Q: How does a small helical binder grip a site where aromatic and aliphatic side chains lie among lysines and glutamates? It has to cover the greasy parts without stranding charges away from water. The target is the methylated-DNA--[protein]-cysteine S-methyltransferase of Candidatus Bandiella numerosa, and the binder has 63 residues.

Target sequence: MNSFYKLISSSTSYFDNQNNVLKAYYIDTYLGLMVAVADEKVLYILEFFDKKCLEYEIKKLCVKIKSGITVGKTVPIISIEKELELYFKGRLRVFKTSVYFLGTSFQKIVWNNLKDIPYGETRSYLDQAKVMNKTSACRAVANANGANQLAIVIPCHRVIRRDGNLGGYSAGIQRKQWLIEHENSQRISSN

Starting binder: SKEEELLEFFDFFSMLLEDPEYLLKNLGKKKEIEKKFSKNEEFKKNKKEIDKLFEEAEKKQKQ

A: All structures and binding effects here are computed, with none measured. The binder's first helix lies against the target helix carrying Y56, K60 and V63, while its third helix reaches target Y14 and Y56. Substitutions always refer to the binder.

Q: Is the L6→K + F10→W + F13→D variant a poorer binder than the starting design?

A: Yes, it is predicted to be far poorer. Binder L6 and F10 originally rest on target Y14, and F10 and F13 on target Y56. The variant has no reliable placement, so its contacts are unknown. Adding charges and bulk to this hydrophobic face plausibly spoils it.

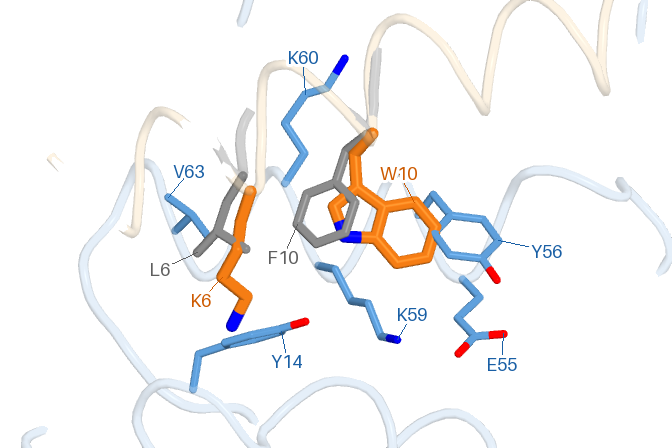
F10→W and L6→K overlaid on the earlier pose near target Y14, Y56 and K60, with old side chains gray, new ones orange and target residues blue. These views use one predicted model apiece and draw its polar contacts as dashes; the discussion ignores those that don't recur across predictions.

Q: Can you tell me whether L6→M + D11→Y + S14→L damages the interface?

A: Yes, predicted binding suffers badly, with no dependable pose. Tyrosine cannot reproduce binder D11's salt bridge to target K60, but the changes to L6, against target Y14, and to the lightly touching S14 could also contribute.

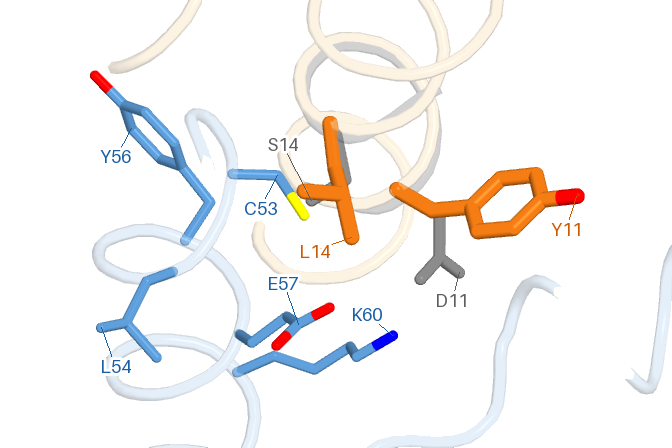
S14→L and D11→Y overlaid on the earlier pose near target C53, Y56, E57 and K60.

Q: Could E18→Q + D19→N + E49→K weaken the interaction?

A: Unlikely; it is expected to strengthen it. Binder Q18 stays against target C53, although it gives up E18's contact with target K51 and its backbone hydrogen bonds. Loop residue N19 gains a hydrogen bond to target N143, and K49, in the third helix, gains one to target Y56. These bonds or the reduced negative charge may explain the gain. All three substitutions enter the running best.

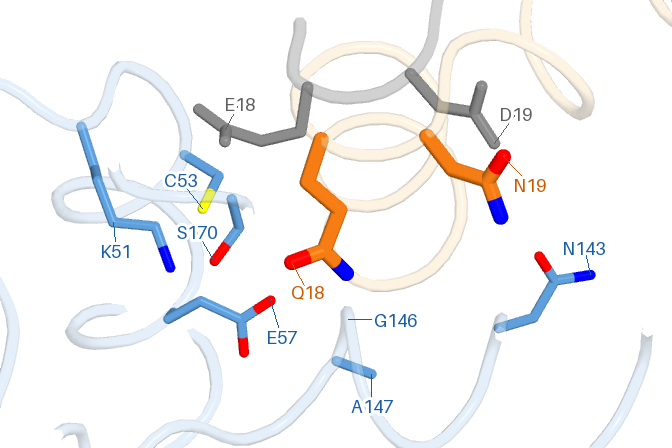
E18→Q and D19→N near target K51, C53 and N143.

Q: Is L6→Y + D11→N + N19→V a poorer binder than the running best?

A: Yes, far poorer in the model. Binder Y6 keeps target V63 but loses target Y14. N11 reduces the salt bridge with target K60 to a hydrogen bond, and V19 touches target N143 without bonding to it. Any of these losses could matter.

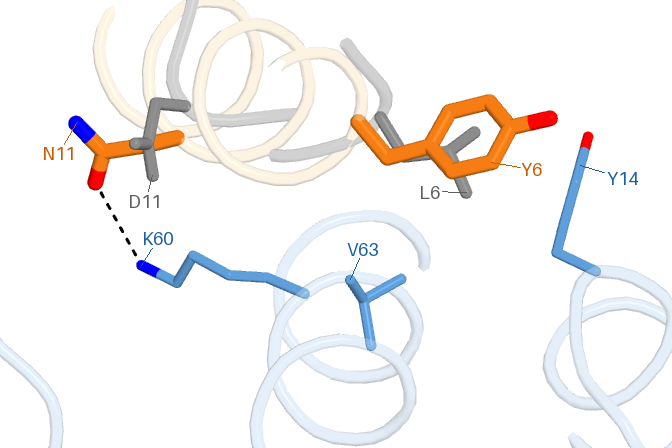
L6→Y and D11→N near target Y14, K60 and V63.

Q: Does L17→I + N46→I damage the interface?

A: Yes, predicted binding falls sharply. Binder I17 retains target K52 and C53 but loses Y56. I46 leans on that tyrosine but lacks asparagine's hydrogen bond, and binder K49's bond to it also disappears. This suggests that target Y56 needs polar partners as well as hydrophobic cover.

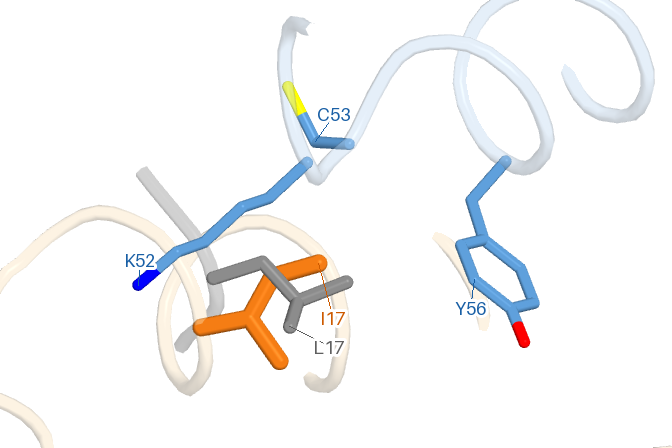
L17→I near target K52, C53 and Y56.

Q: Could S14→D + N19→D + K25→L weaken the interaction?

A: Yes, it is expected to weaken it greatly, and no trustworthy pose emerges. In the running best, binder S14 hydrogen-bonds to target E57, which an aspartate would probably repel. N19's bond to target N143 is also at stake, whereas K25 has no lasting contact.

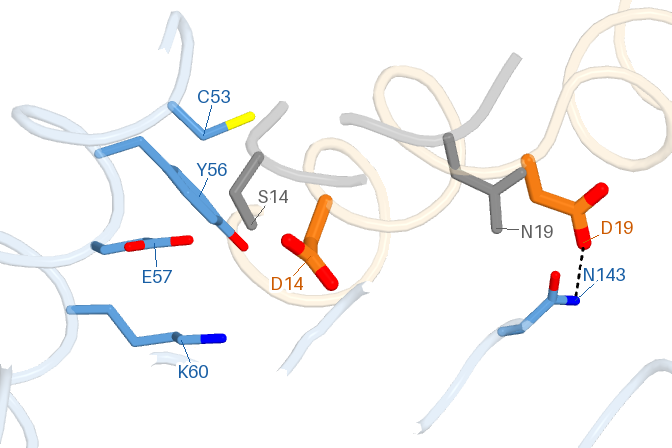
S14→D and N19→D near target E57, K60 and N143.

Q: Is E3→Q + S14→K a poorer binder than the running best?

A: Yes, the prediction is poorer. Binder Q3 hydrogen-bonds to the backbone of target V63 but forfeits the salt bridge to target K66. K14 lies against target Y56 and E57 and bonds to Q149, yet brings its positive charge close to target K60. The repulsion or the lost bridge may outweigh the new bonds.

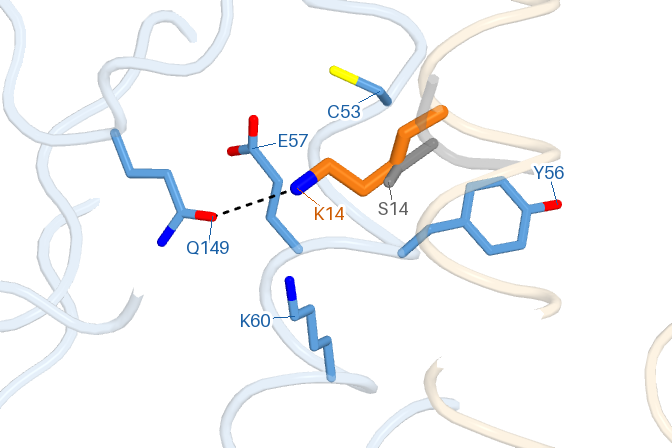
S14→K near target Y56, E57, K60 and Q149.

Q: Can you tell me whether L17→Y + E21→Q + E42→P damages the interface?

A: Yes, modelled binding suffers severely, leaving no credible pose. Tyrosine may be too large for binder L17's place against target K52, C53 and Y56. Glutamine cannot keep E21's salt bridge to target R139, and proline removes the side chain bonded to target Y14 while probably straining the third helix.

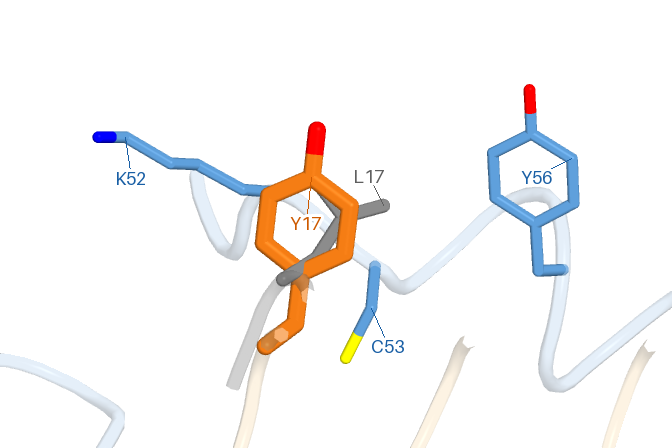
L17→Y near target K52, C53 and Y56.

Q: Could F10→L + Q18→F weaken the interaction?

A: Yes, it is predicted to weaken it. Binder L10 still meets target Y56, K59 and K60 but no longer reaches Y14, while F18 moves from target C53 to G146. This pair alone cannot show which change is costly.

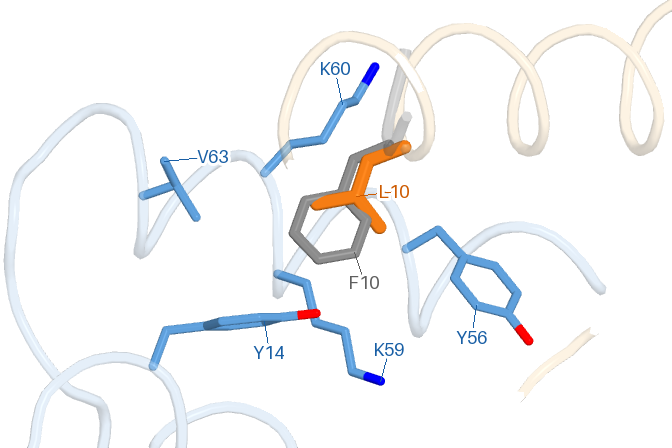
F10→L near target Y14, Y56, K59 and K60.

Q: Is L6→A + F10→W + E21→Y a poorer binder than the running best?

A: Yes, by a wide predicted margin. Binder W10 keeps phenylalanine's partners and adds target V63, but the short A6 loses V63, and Y21 abandons the salt bridge to target R139. The larger ring evidently does not rescue the combination, and may itself crowd the site.

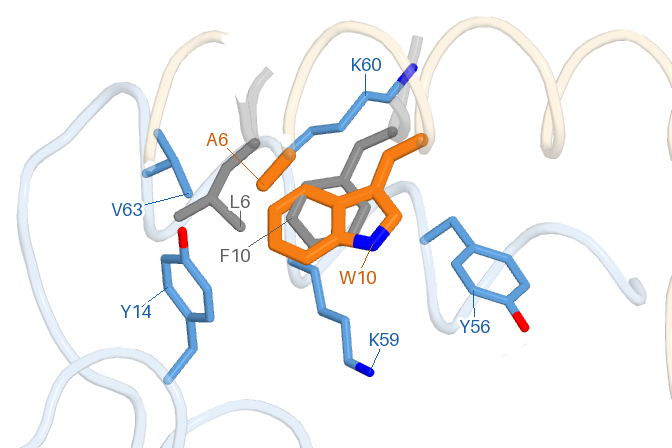
F10→W and L6→A near target Y14, Y56 and V63.

Q: Does F10→Y + E42→R damage the interface?

A: Yes, binding is expected to suffer. Binder Y10 trades target Y14 for V63, and R42 loses glutamate's hydrogen bond and packing with that same Y14. Binder E21's bridge to target R139 also goes, while K25 approaches that like charge. The cost may therefore be spread across the interface.

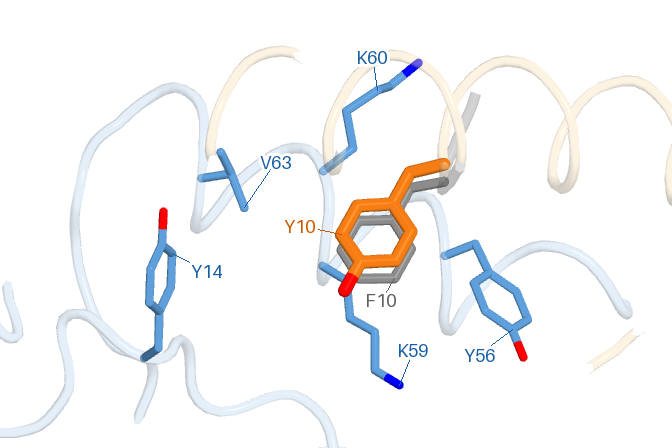
F10→Y near target Y14, Y56 and V63.

Q: Could F10→L + F13→M weaken the interaction?

A: Unlikely; the model has it strengthening the interaction. Binder L10 touches only target K59 and K60, while M13 takes over phenylalanine's contact with target Y56. Binder N46 now also nestles against Y56, and K49 gains a salt bridge to target E55. Flexible methionine may let the third helix settle better, though neither change is isolated. Both join the running best.

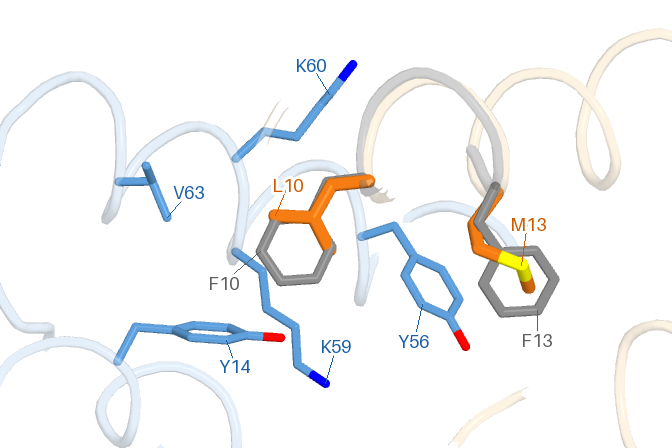
F10→L and F13→M near target Y56, K59 and K60.

Q: Is S14→V + N19→H + N46→F a poorer binder than the running best?

A: Yes, it is computed to be much poorer. Binder V14 and H19 turn glancing contacts into packing, V14 on target C53 and Y56, and H19 on target N143. However, F46 cannot hydrogen-bond to target Y56, and binder L7 loses target K60. As with N46→I, the missing bond is a suspect.

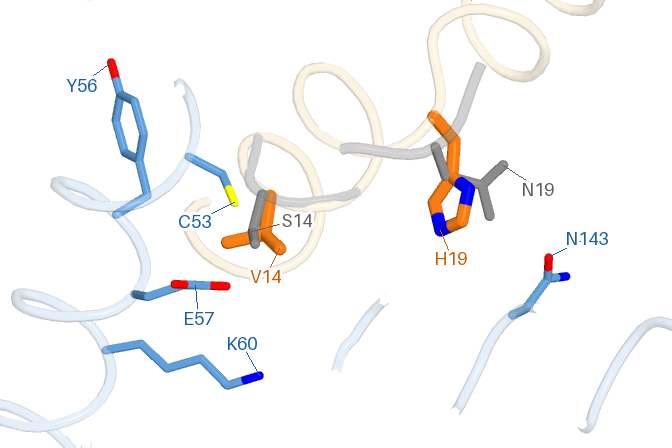
S14→V and N19→H near target C53, Y56 and N143.

Q: Can you tell me whether L10→F + N26→Q damages the interface?

A: No, predicted binding holds about level, and the running best stays. Binder F10 adds target Y14, Y56 and V63 to leucine's partners, to no clear benefit, and position 26 has no persistent contact either way. With both residues apparently acceptable at position 10, M13 looks the likelier source of the earlier gain.

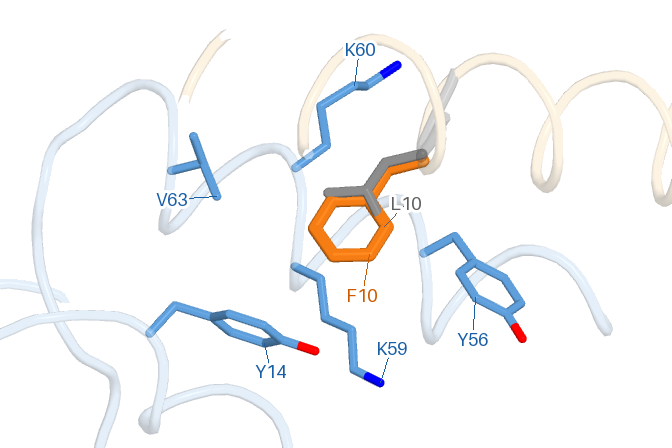
L10→F near target Y14, Y56, K59, K60 and V63.

Q: Could L6→H + S14→E + N19→V weaken the interaction?

A: Yes, it is expected to weaken it drastically, and the binder cannot be placed with confidence. Histidine puts a polar ring where binder L6 covers target Y14 and V63, and glutamate probably brings a like charge near target E57. Binder N19 only grazes target N143 in the running best, so V19's role is unclear.

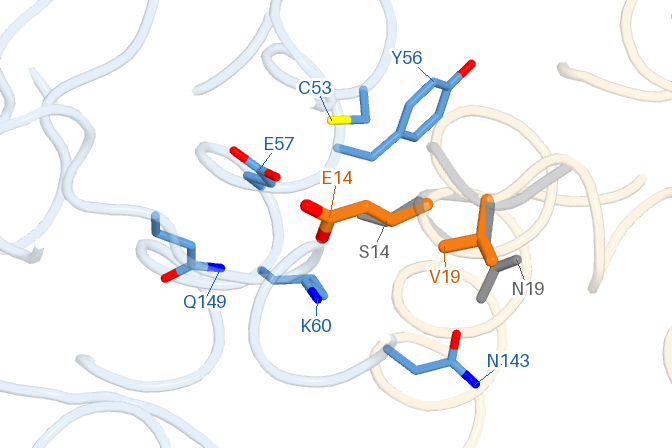
S14→E and N19→V overlaid on the earlier pose near target E57, K60 and N143.

Q: Is E3→Y + N19→Y + K49→Y a poorer binder than the running best?

A: No, it is predicted to be equivalent, and it is not kept. Binder Y3 loses the bridge to target K66 but adds packing on target F15. Y19 hydrogen-bonds to the backbone of target N143 and A147, while Y49 surrenders lysine's bonds to target E55 and Y56. Gains and losses may cancel.

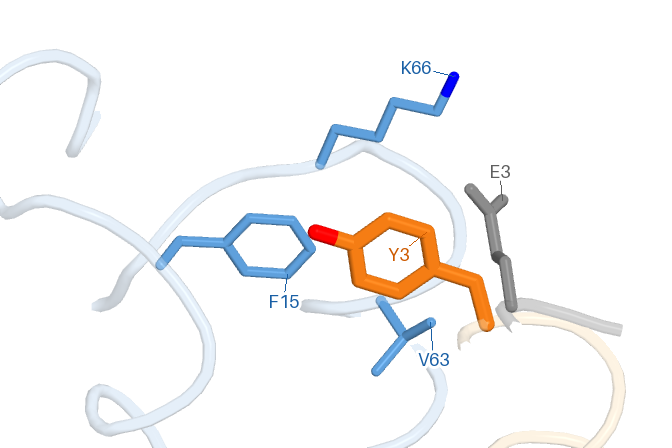
E3→Y near target F15, V63 and K66.

Q: Does L10→F + S14→I + N26→Q damage the interface?

A: No, it benefits predicted binding, and all three are carried forward. Binder F10 regains its broad contact and Q26 stays clear of the target. Those two were neutral together, so the credit goes to I14, which fits against target C53, Y56 and E57 where serine scarcely reached. It probably fills that space without adding charge. Valine and leucine here appeared only alongside other substitutions, so their own effects remain unknown.

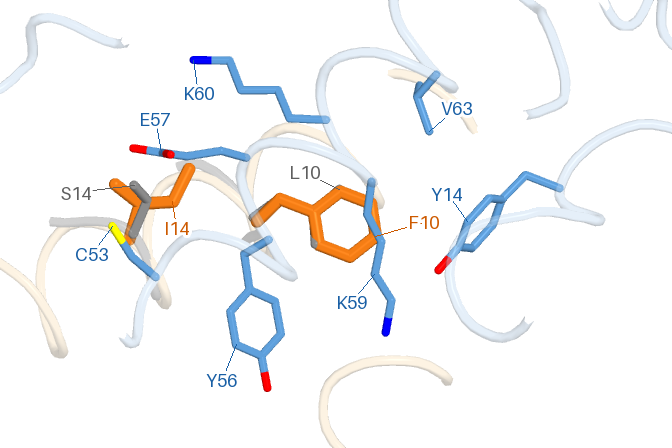
L10→F and S14→I near target C53, Y56, E57 and K60.

Q: Could L7→K + D11→K + Q18→F weaken the interaction?

A: Yes, it is expected to weaken it greatly. Binder L7 leaves target K60, V63 and K64, D11's bridge to K60 vanishes, and Q18's bond to the backbone of target G146 is lost. In a different pose, binder K7 meets target Y26, K11 meets target V71, and F18 meets target E55, I58, K59 and I69. Lysines facing a lysine-rich patch plausibly drive the move.

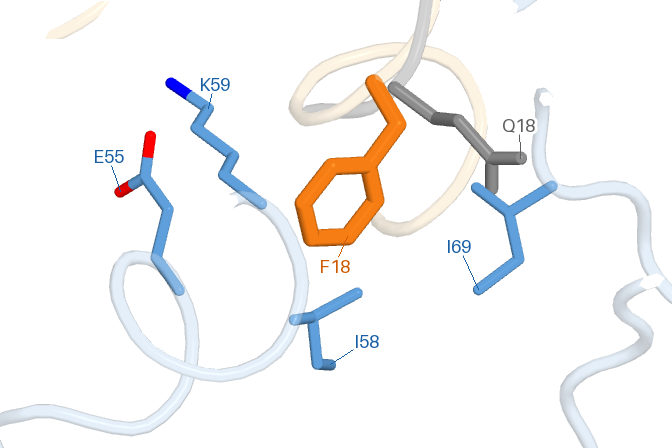
Q18→F near target E55, I58, K59 and I69, with the old binder overlaid on the new pose.

Q: Which design is best overall?

A: The one carrying F13→M + S14→I + E18→Q + D19→N + N26→Q + E49→K. It is predicted to bind far better than the start, with a confidently modelled interface.

Final binder: SKEEELLEFFDFMIMLLQNPEYLLKQLGKKKEIEKKFSKNEEFKKNKKKIDKLFEEAEKKQKQ

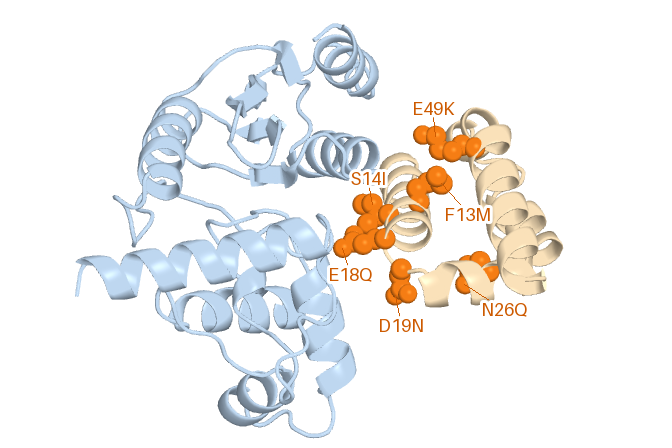
The final complex, with the target pale blue, the binder pale orange and side chains that differ from the start as orange spheres.

Q: What does this target want from a binder?

A: The predictions favor a hydrophobic stripe on the binder's first helix: leucines at 6 and 7 around target V63, phenylalanine or leucine at 10 against target K59 and K60, and M13, I14 and L17 against target Y56. The evidence for I14 is the most direct.

They also favor polar partners along the edges: binder D11 for target K60, Q18 for the backbone of target G146, and N46 and K49 for target Y56, with K49 also pairing with target E55. Binder positions 3, 19 and 49 accept tyrosine when changed together.

Although the evidence comes from combined substitutions, the predictions argue against a charge at binder position 14, lysines at 7 and 11, replacing the leucines at 6 or 17, and trading N46's hydrogen bond for hydrophobic bulk.